Biochemist: What is the target, and where does the binder sit? We start from a nanobody, with each chain numbered sequentially.

Target: MLLGGGIIFSSNANKPIENIASFETCISQNVVFRSTQRLKANDGRQIYLYSSGKCELWDGDRLVVTATYRLQNGEVRLLDENGNTIYKGSYRLARDRRNISSLTLAGTTYYKM

Starting nanobody: QLQLVESGGGLVQPGGSLRLSCEASGFTVRDYNMYWYRQAPGKQRELVAFIPTDGDTFYADSVKGRFTISRDNAKNTVYLQMNSLRPEDTAIYYCVTYSGAFRNIDEYWGKGTPVTVSS

Predicted complex (target, then binder):
């Protein structure tokens, strides 16, 4: 289900809900962006989050990681091609709720460009 | 099997225009992020532009506003329109794509098409 703006509020049946107590009737909400989100860390690495749910991590001009990302309840997870969670981290949305503000992965924080 | 063939390079005066083409075979350009890199003599390669399968295009600051990347799925071809060319744009231009799983990324490069901008 798509909502307006750069942030799409949707339900994802494949997302586990165990960490949200026994209230499985709570909406399992995955954040989806309408536009590509570009973020940069202080060390110059960049992350691109695509509206498809794919992401890329760049070290300078070199692509070093591709993954699927999931954003839910302030938590980011990166998944490999088999659906295994490889990284967990956190994110914050911008005040416009259409864009990401920051993403923290493996101790590195990336800020919206 | 996966092949990228660039064309459209040449000699052009400053302020001129060129359109580079990258024809793909062995895969469909619609399904891959497609990238243009360039490498000037004696310099490291640099990313110029890319067009993702879904989402916004990217341009290096040095070319933003002058270059436009586009995709023609019917011709299985990616273009780089280069306007207002400068001598600093002189380089071999490469069409590039990536394939593979998490951290096991294969790079596929064309042979390159040379662009020379000089008076």
């Amino acid at each position: 289900m798509l909502l307006g703006g750069g942030i799409i509020f949707s339900s994802n049946a494949n997302k586990p809900i165990e960490n949200i107590a026994s209230f499985e009737t709570c909406i399992s909400q995955n954040v989806v962006f309408r536009s590509t989100q570009r973020l940069k860390a202080n060390d110059g690495r960049q992350i691109y989050l695509y509206s498809s749910g794919k992401c890329e991590l760049w070290d300078g001009d070199r692509l070093v990681v591709t993954a699927t990302y999931r954003l839910q309840n302030g938590e980011v997870r990166l998944l490999d091609e088999n659906g295994n969670t490889i990284y967990k981290g956190s994110y914050r949305l911008a005040r416009d709720r259409r864009n990401i503000s920051s993403l923290t992965l493996a101790g590195t924080t990336y800020y919206k460009m | 099997q996966l092949q990228l063939v660039e064309s459209g390079g040449g000699l052009v005066q400053p302020g001129g225009s060129l359109r580079l083409s990258c024809e793909a075979s062995g895969f469909t350009v619609r399904d891959y992020n497609m990238y243009w890199y360039r490498q000037a003599p004696g310099k490291q390669r640099e990313l110029v532009a890319f067009i993702p399968t879904d989402g916004d295009t990217f341009y290096a600051d040095s070319v933003k506003g002058r270059f436009t990347i586009s995709r023609d799925n019917a011709k299985n071809t990616v273009y780089l329109q280069m306007n207002s060319l400068r001598p600093e744009d002189t380089a071999i231009y490469y069409c590039v794509t990536y394939s593979g799983a998490f951290r096991n990324i294969d790079e596929y490069w064309g042979k390159g098409t040379p662009v020379t901008v000089s008076s």

Structural biologist: It is an organic solvent tolerance-like N-terminal domain-containing protein from Barnesiella. Its site consists mostly of strands, bearing aromatic Y48, Y50 and W58, acidic E56 and the stretch from L63 to T68, along with neighbouring loops. Every structure and binding effect here, however plausible, is computed rather than measured.

Biochemist: The first trial is F102G, in CDR3, where the phenylalanine rests against target I86. Is that a gain, a loss or neutral for binding?

Structural biologist: A large predicted loss. The variant cannot be placed reliably. Perhaps this loop, in its starting arrangement, needs the ring for support.

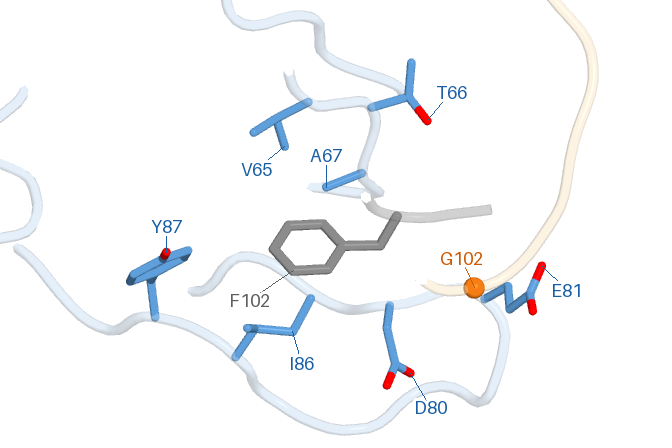
F102G overlaid on the earlier pose near target I86, with the old side chain gray, the new residue orange and target residues blue. Each close-up shows one of several predicted models, with close polar atoms joined by dashes; some don't hold up in repeat predictions, and the text doesn't count them.

Biochemist: Is F102H+R103F favourable? Binder F102 lies against target I86, while R103 only grazes target V64, V65 and Y87.

Structural biologist: No, it is predicted to be strongly unfavourable. No dependable pose emerges, and the effects of the two replacements cannot be separated.

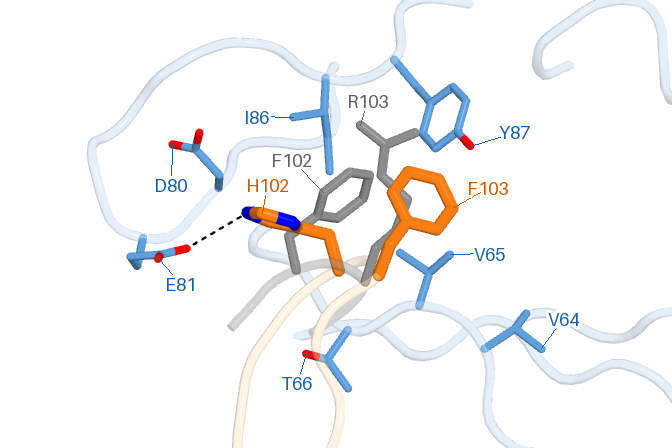
F102H+R103F beside target V64, V65, I86 and Y87.

Biochemist: D54 in CDR2 hydrogen-bonds to target S51 and the backbone of S52. With D54T, is binding predicted to drop?

Structural biologist: Yes, sharply, and the pose becomes uncertain. Branched threonine may fit poorly against this small polar loop.

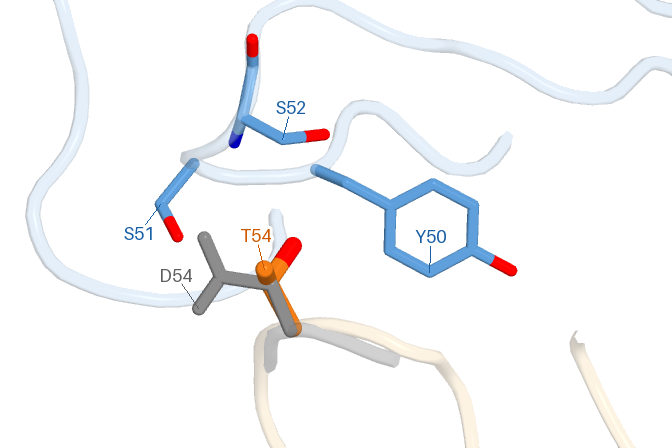
D54T overlaid on the earlier pose, by target Y50, S51 and S52.

Biochemist: Does P52V+Y98V favour or disfavour binding? P52 in CDR2 touches target Y50, and Y98 in CDR3 touches target W58 and L63.

Structural biologist: It favours predicted binding, and this becomes the working design. V52 keeps target Y50, while V98 keeps only L63. Binder F50 now reaches target W58, and binder D56 gains a side-chain hydrogen bond to target T36. On the other hand, binder D54 loses target S52, and framework E46 nears the like-charged target D61. The interface may be settling into a better fit, though neither replacement can take the credit alone.

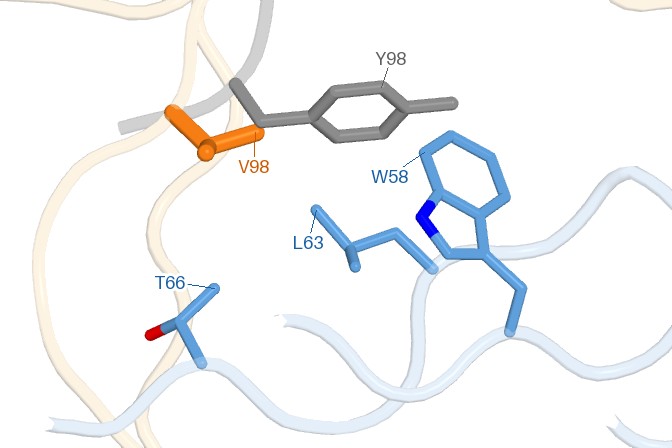
Y98V with target W58, L63 and T66.

Biochemist: N33 in CDR1 hydrogen-bonds to target E56. What does N33K do to complex formation?

Structural biologist: It is predicted to be heavily disfavoured, with no trustworthy pose. Lysine complements the glutamate's charge, but may be too long for the space.

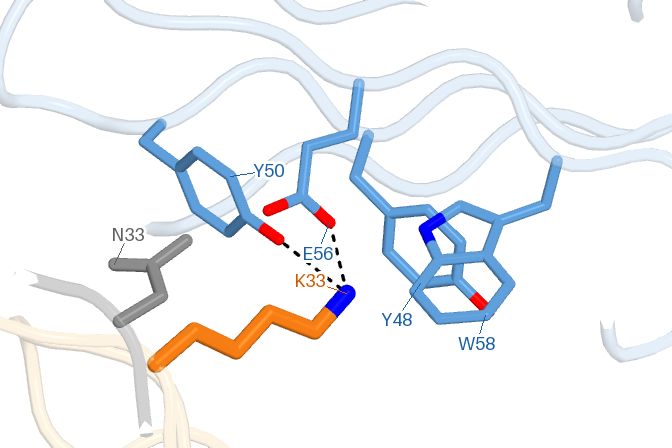
N33K among target Y48, Y50, E56 and W58.

Biochemist: F58 in CDR2 lies against target T36, R38, Y48 and Y50. How would you label F58L: gain, loss or neutral?

Structural biologist: A large loss in the prediction. Leucine retains target R38 and Y48 but gives up T36 and Y50, suggesting that it takes a broad, flat ring to span this patch.

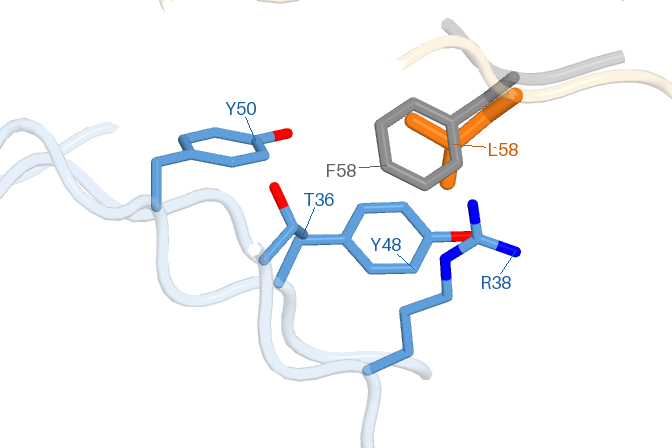
F58L with target T36, R38, Y48 and Y50.

Biochemist: Binder T53 just brushes target S52. Would T53N be a favourable change?

Structural biologist: No, it is computed to be unfavourable. Asparagine makes the same glancing contact, and the backbone of binder F102 gains a hydrogen bond to target T66, so the contacts don't explain the decline.

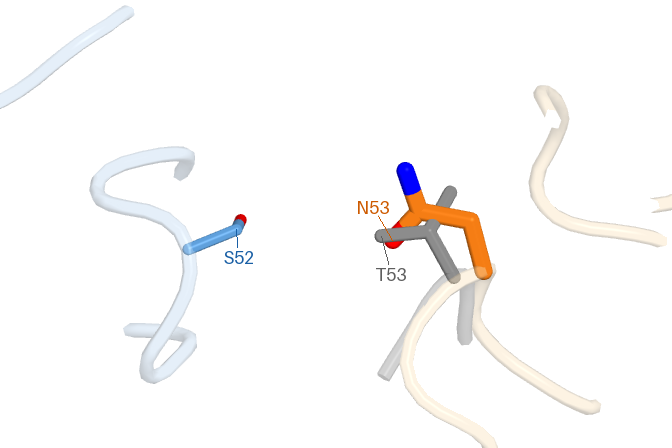
T53N next to target S52.

Biochemist: Y35 in CDR1 hydrogen-bonds to target E56 and leans on W58. Assuming Y35D, should binding fall?

Structural biologist: Yes, it is predicted to fall steeply. The nanobody has no convincing placement, probably because aspartate removes the aromatic contact and brings negative charge toward target E56.

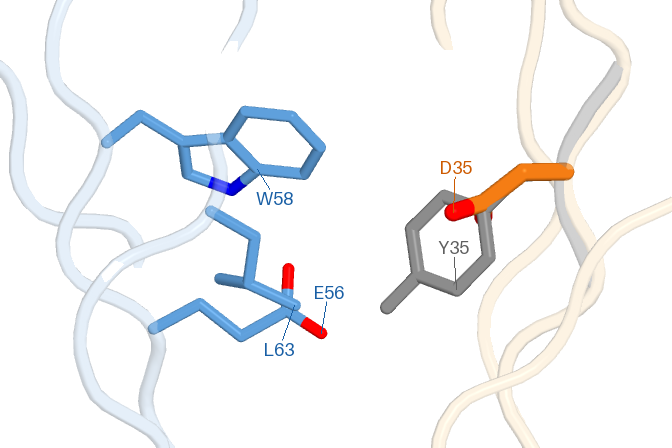
Y35D overlaid on the earlier pose, near target E56, W58 and L63.

Biochemist: The backbone of binder G100 hydrogen-bonds to target T66. Does G100A help or hinder binding?

Structural biologist: It hinders modelled binding. Alanine touches target T66 but lacks the hydrogen bond, and binder I105 loses its contact with that threonine. Even a methyl group may push the loop out of position.

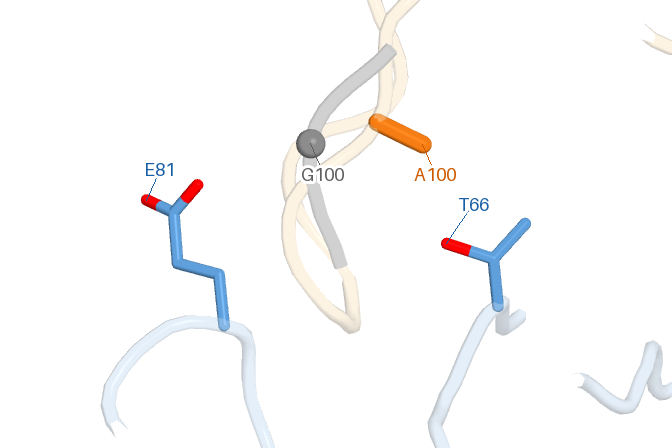
G100A with target T66 and E81.

Biochemist: In the working design, F102 contacts target V65, A67, L78, L79, D80, I86 and Y87, and shares a backbone hydrogen bond with target T66. How does F102G affect complex formation here?

Structural biologist: Formation is predicted to be favoured, and the replacement is carried forward. Glycine keeps the backbone bond, and binder A101 gains contact with target D80. The same replacement fares badly before P52V+Y98V, so context matters. With the backbone now anchored, the ring may be dispensable, although the contacts don't fully explain why shedding it helps.

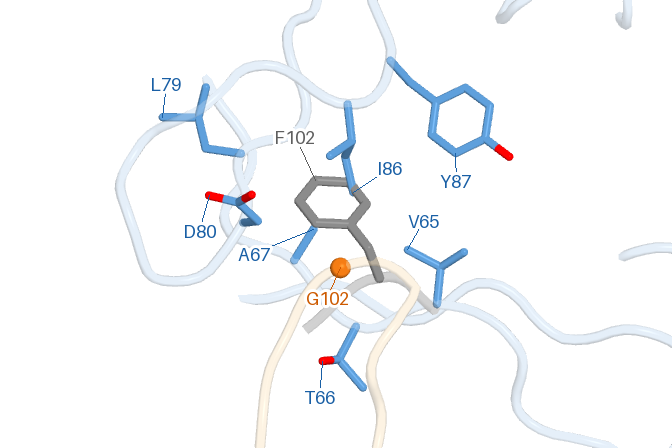
F102G amid target V65, T66, D80, I86 and Y87.

Biochemist: Binder A101 touches target D80 and E81, and its backbone hydrogen-bonds to the latter. Is A101L a gain, a loss or neutral?

Structural biologist: A predicted gain, and it joins the working design. Leucine loses that hydrogen bond but keeps both contacts and adds target K54, T66 and A67. Covering more surface, perhaps including the lysine's hydrocarbon stem, likely outweighs the lost bond.

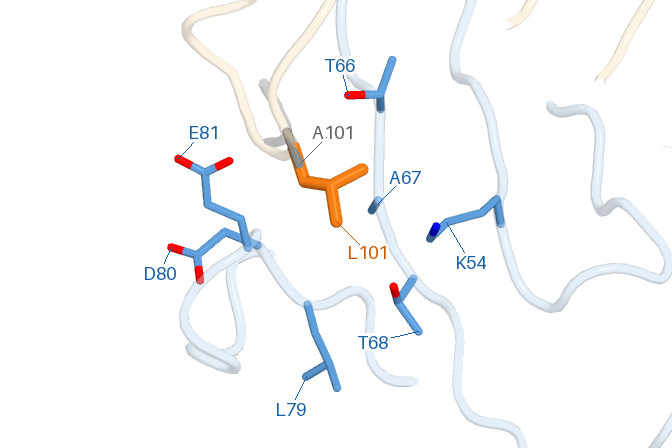
A101L with target K54, T66, A67, D80 and E81.

Biochemist: Could you say whether Y35W is favourable? The tyrosine still bonds to target E56 and rests on W58.

Structural biologist: It is predicted to be very unfavourable, and no reliable pose is found. An aromatic ring alone seems insufficient: tryptophan is bulkier and lacks tyrosine's hydroxyl.

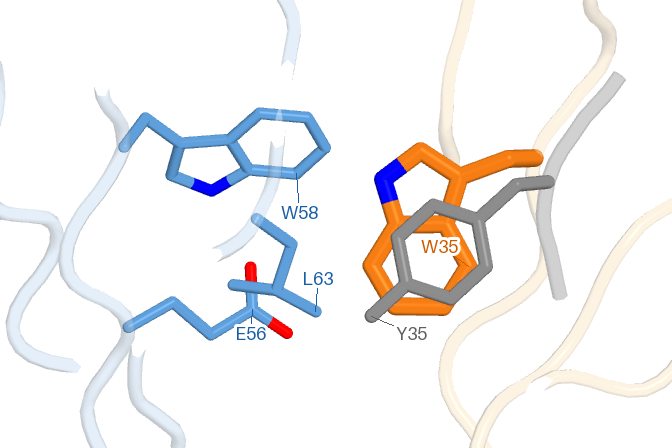
Y35W beside target E56, W58 and L63.

Biochemist: Binder N33 bonds to target E56, and F50 sits against target Y48 and W58. Would N33S+F50Q lower binding?

Structural biologist: Yes, a large drop is predicted, leaving the placement unclear. Serine may fall short of the glutamate, and glutamine may cover the aromatics poorly. Either or both could be responsible.

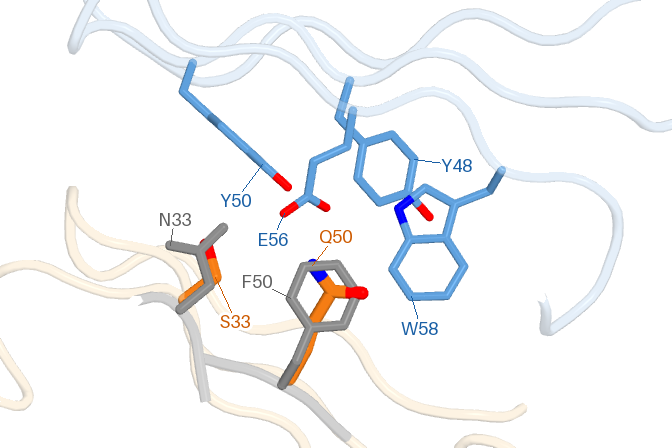
N33S+F50Q with target Y48, Y50, E56 and W58.

Biochemist: Binder D54 hydrogen-bonds to target S51, while R103 bonds to the backbone of target I86 and touches Y87. Does D54S+R103Y favour or disfavour binding?

Structural biologist: Neither, by prediction, so the working design stands. Serine hardly reaches target S51, while tyrosine lies against target V65, I86 and Y87. The added packing might offset the lost hydrogen bonds.

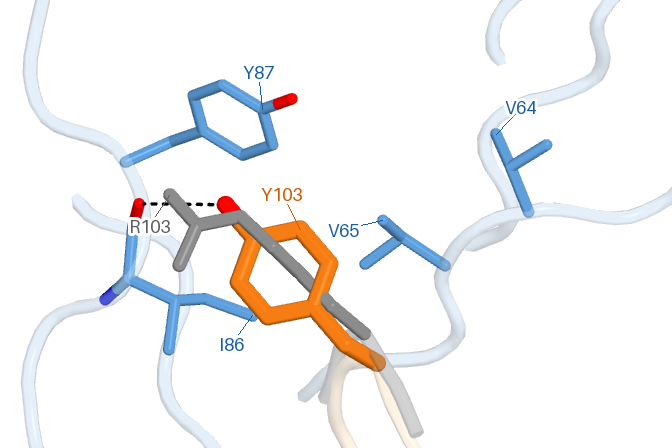
R103Y by target V64, V65, I86 and Y87.

Biochemist: Binder L101 contacts target K54, T66, A67, D80 and E81, and G102 pairs with the backbone of target T66. What do you expect from L101P+G102S?

Structural biologist: Complex formation is predicted to be strongly disfavoured, with no credible pose. Both replacements restrict the backbone, which may spoil its pairing with the target strand, but their effects aren't separated.

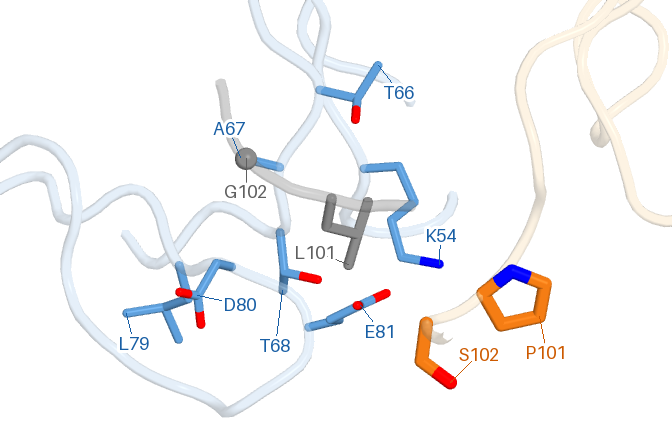
L101P+G102S overlaid on the earlier pose, near target K54, T66, A67, D80 and E81.

Biochemist: N33Q lengthens the binder side chain that hydrogen-bonds to target E56. Gain, loss or neutral?

Structural biologist: A large computed loss. The nanobody shifts, and glutamine finds no consistent partner. Since the amide is preserved, reach appears to matter, which also fits the lysine and serine variants.

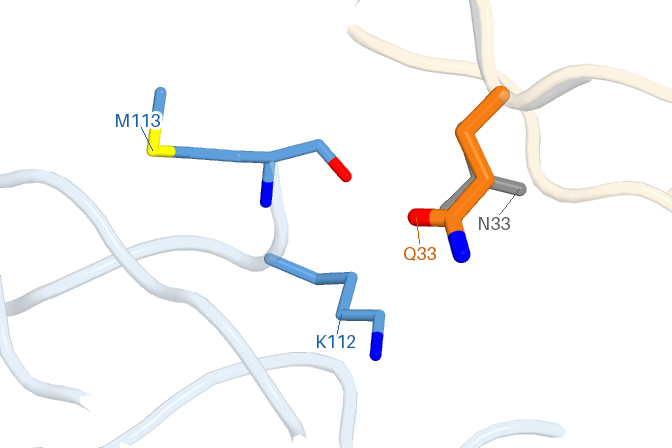
N33Q with the old binder overlaid on the new pose, showing target K112 and M113.

Biochemist: Is G100H favourable, at the glycine whose backbone bonds to target T66?

Structural biologist: No, the prediction is far worse, and the pose is unresolved. Taken with alanine's milder loss, this suggests little room for a side chain.

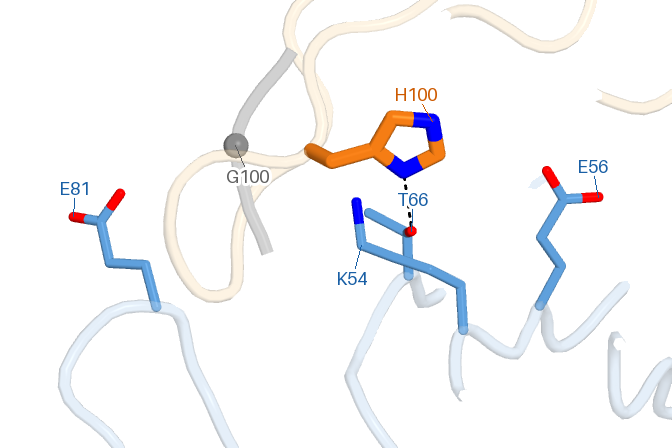
G100H among target K54, E56, T66 and E81.

Biochemist: Suppose R103L replaces the arginine that bonds to target I86's backbone and leans on Y87. Does binding drop?

Structural biologist: No, it is predicted to stay about level, and the working design keeps arginine. Leucine retains only the contact with target Y87, so the hydrogen bond seems dispensable.

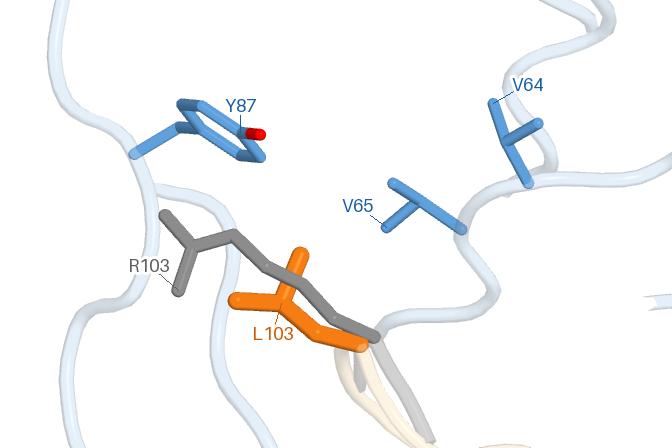
R103L with the old binder overlaid on the new pose, by target V64, V65 and Y87.

Biochemist: Which design comes out best overall?

Structural biologist: The one carrying P52V+Y98V+A101L+F102G, which is predicted to be far better than the start and has a confidently modelled interface.

Its sequence: QLQLVESGGGLVQPGGSLRLSCEASGFTVRDYNMYWYRQAPGKQRELVAFIVTDGDTFYADSVKGRFTISRDNAKNTVYLQMNSLRPEDTAIYYCVTVSGLGRNIDEYWGKGTPVTVSS

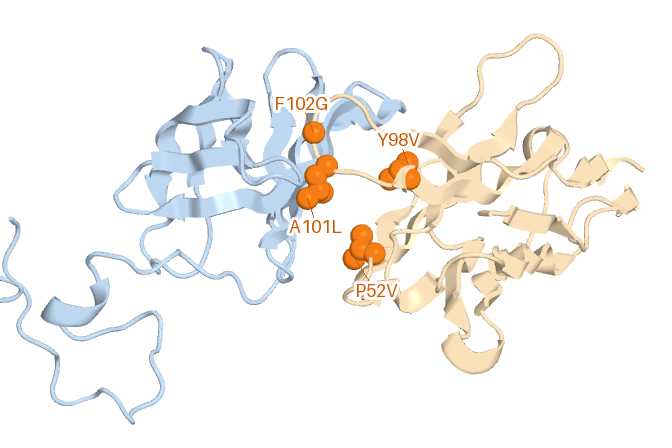
The whole final complex, with the target pale blue, the binder pale orange and side chains that differ from the start as orange spheres.

Biochemist: So what does this target want from a binder?

Structural biologist: The predictions favour precisely sized, neutral hydrogen-bond donors facing target E56, namely binder N33 and Y35. They also favour aromatic cover for the patch around target Y48 and W58, supplied by binder F58 and probably F50. Valines at binder 52 and 98 work as a pair, touching target Y50 and L63, while binder D54 and D56 bond to target S51 and T36.

In CDR3, the favoured arrangement has glycines at 100 and 102 bonding through their backbones to target T66, a leucine between them, and I105 lying along target L63 to T66. Glycine at 102 helps only in the design that has both valines. Binder 103 is more tolerant, accepting other large side chains that reach target Y87.

The predictions argue against resizing binder N33, replacing Y35, shrinking F58, or putting asparagine at 53 or threonine at 54. In CDR3, they discourage a side chain at 100 and the stiffer proline and serine pair at 101 and 102.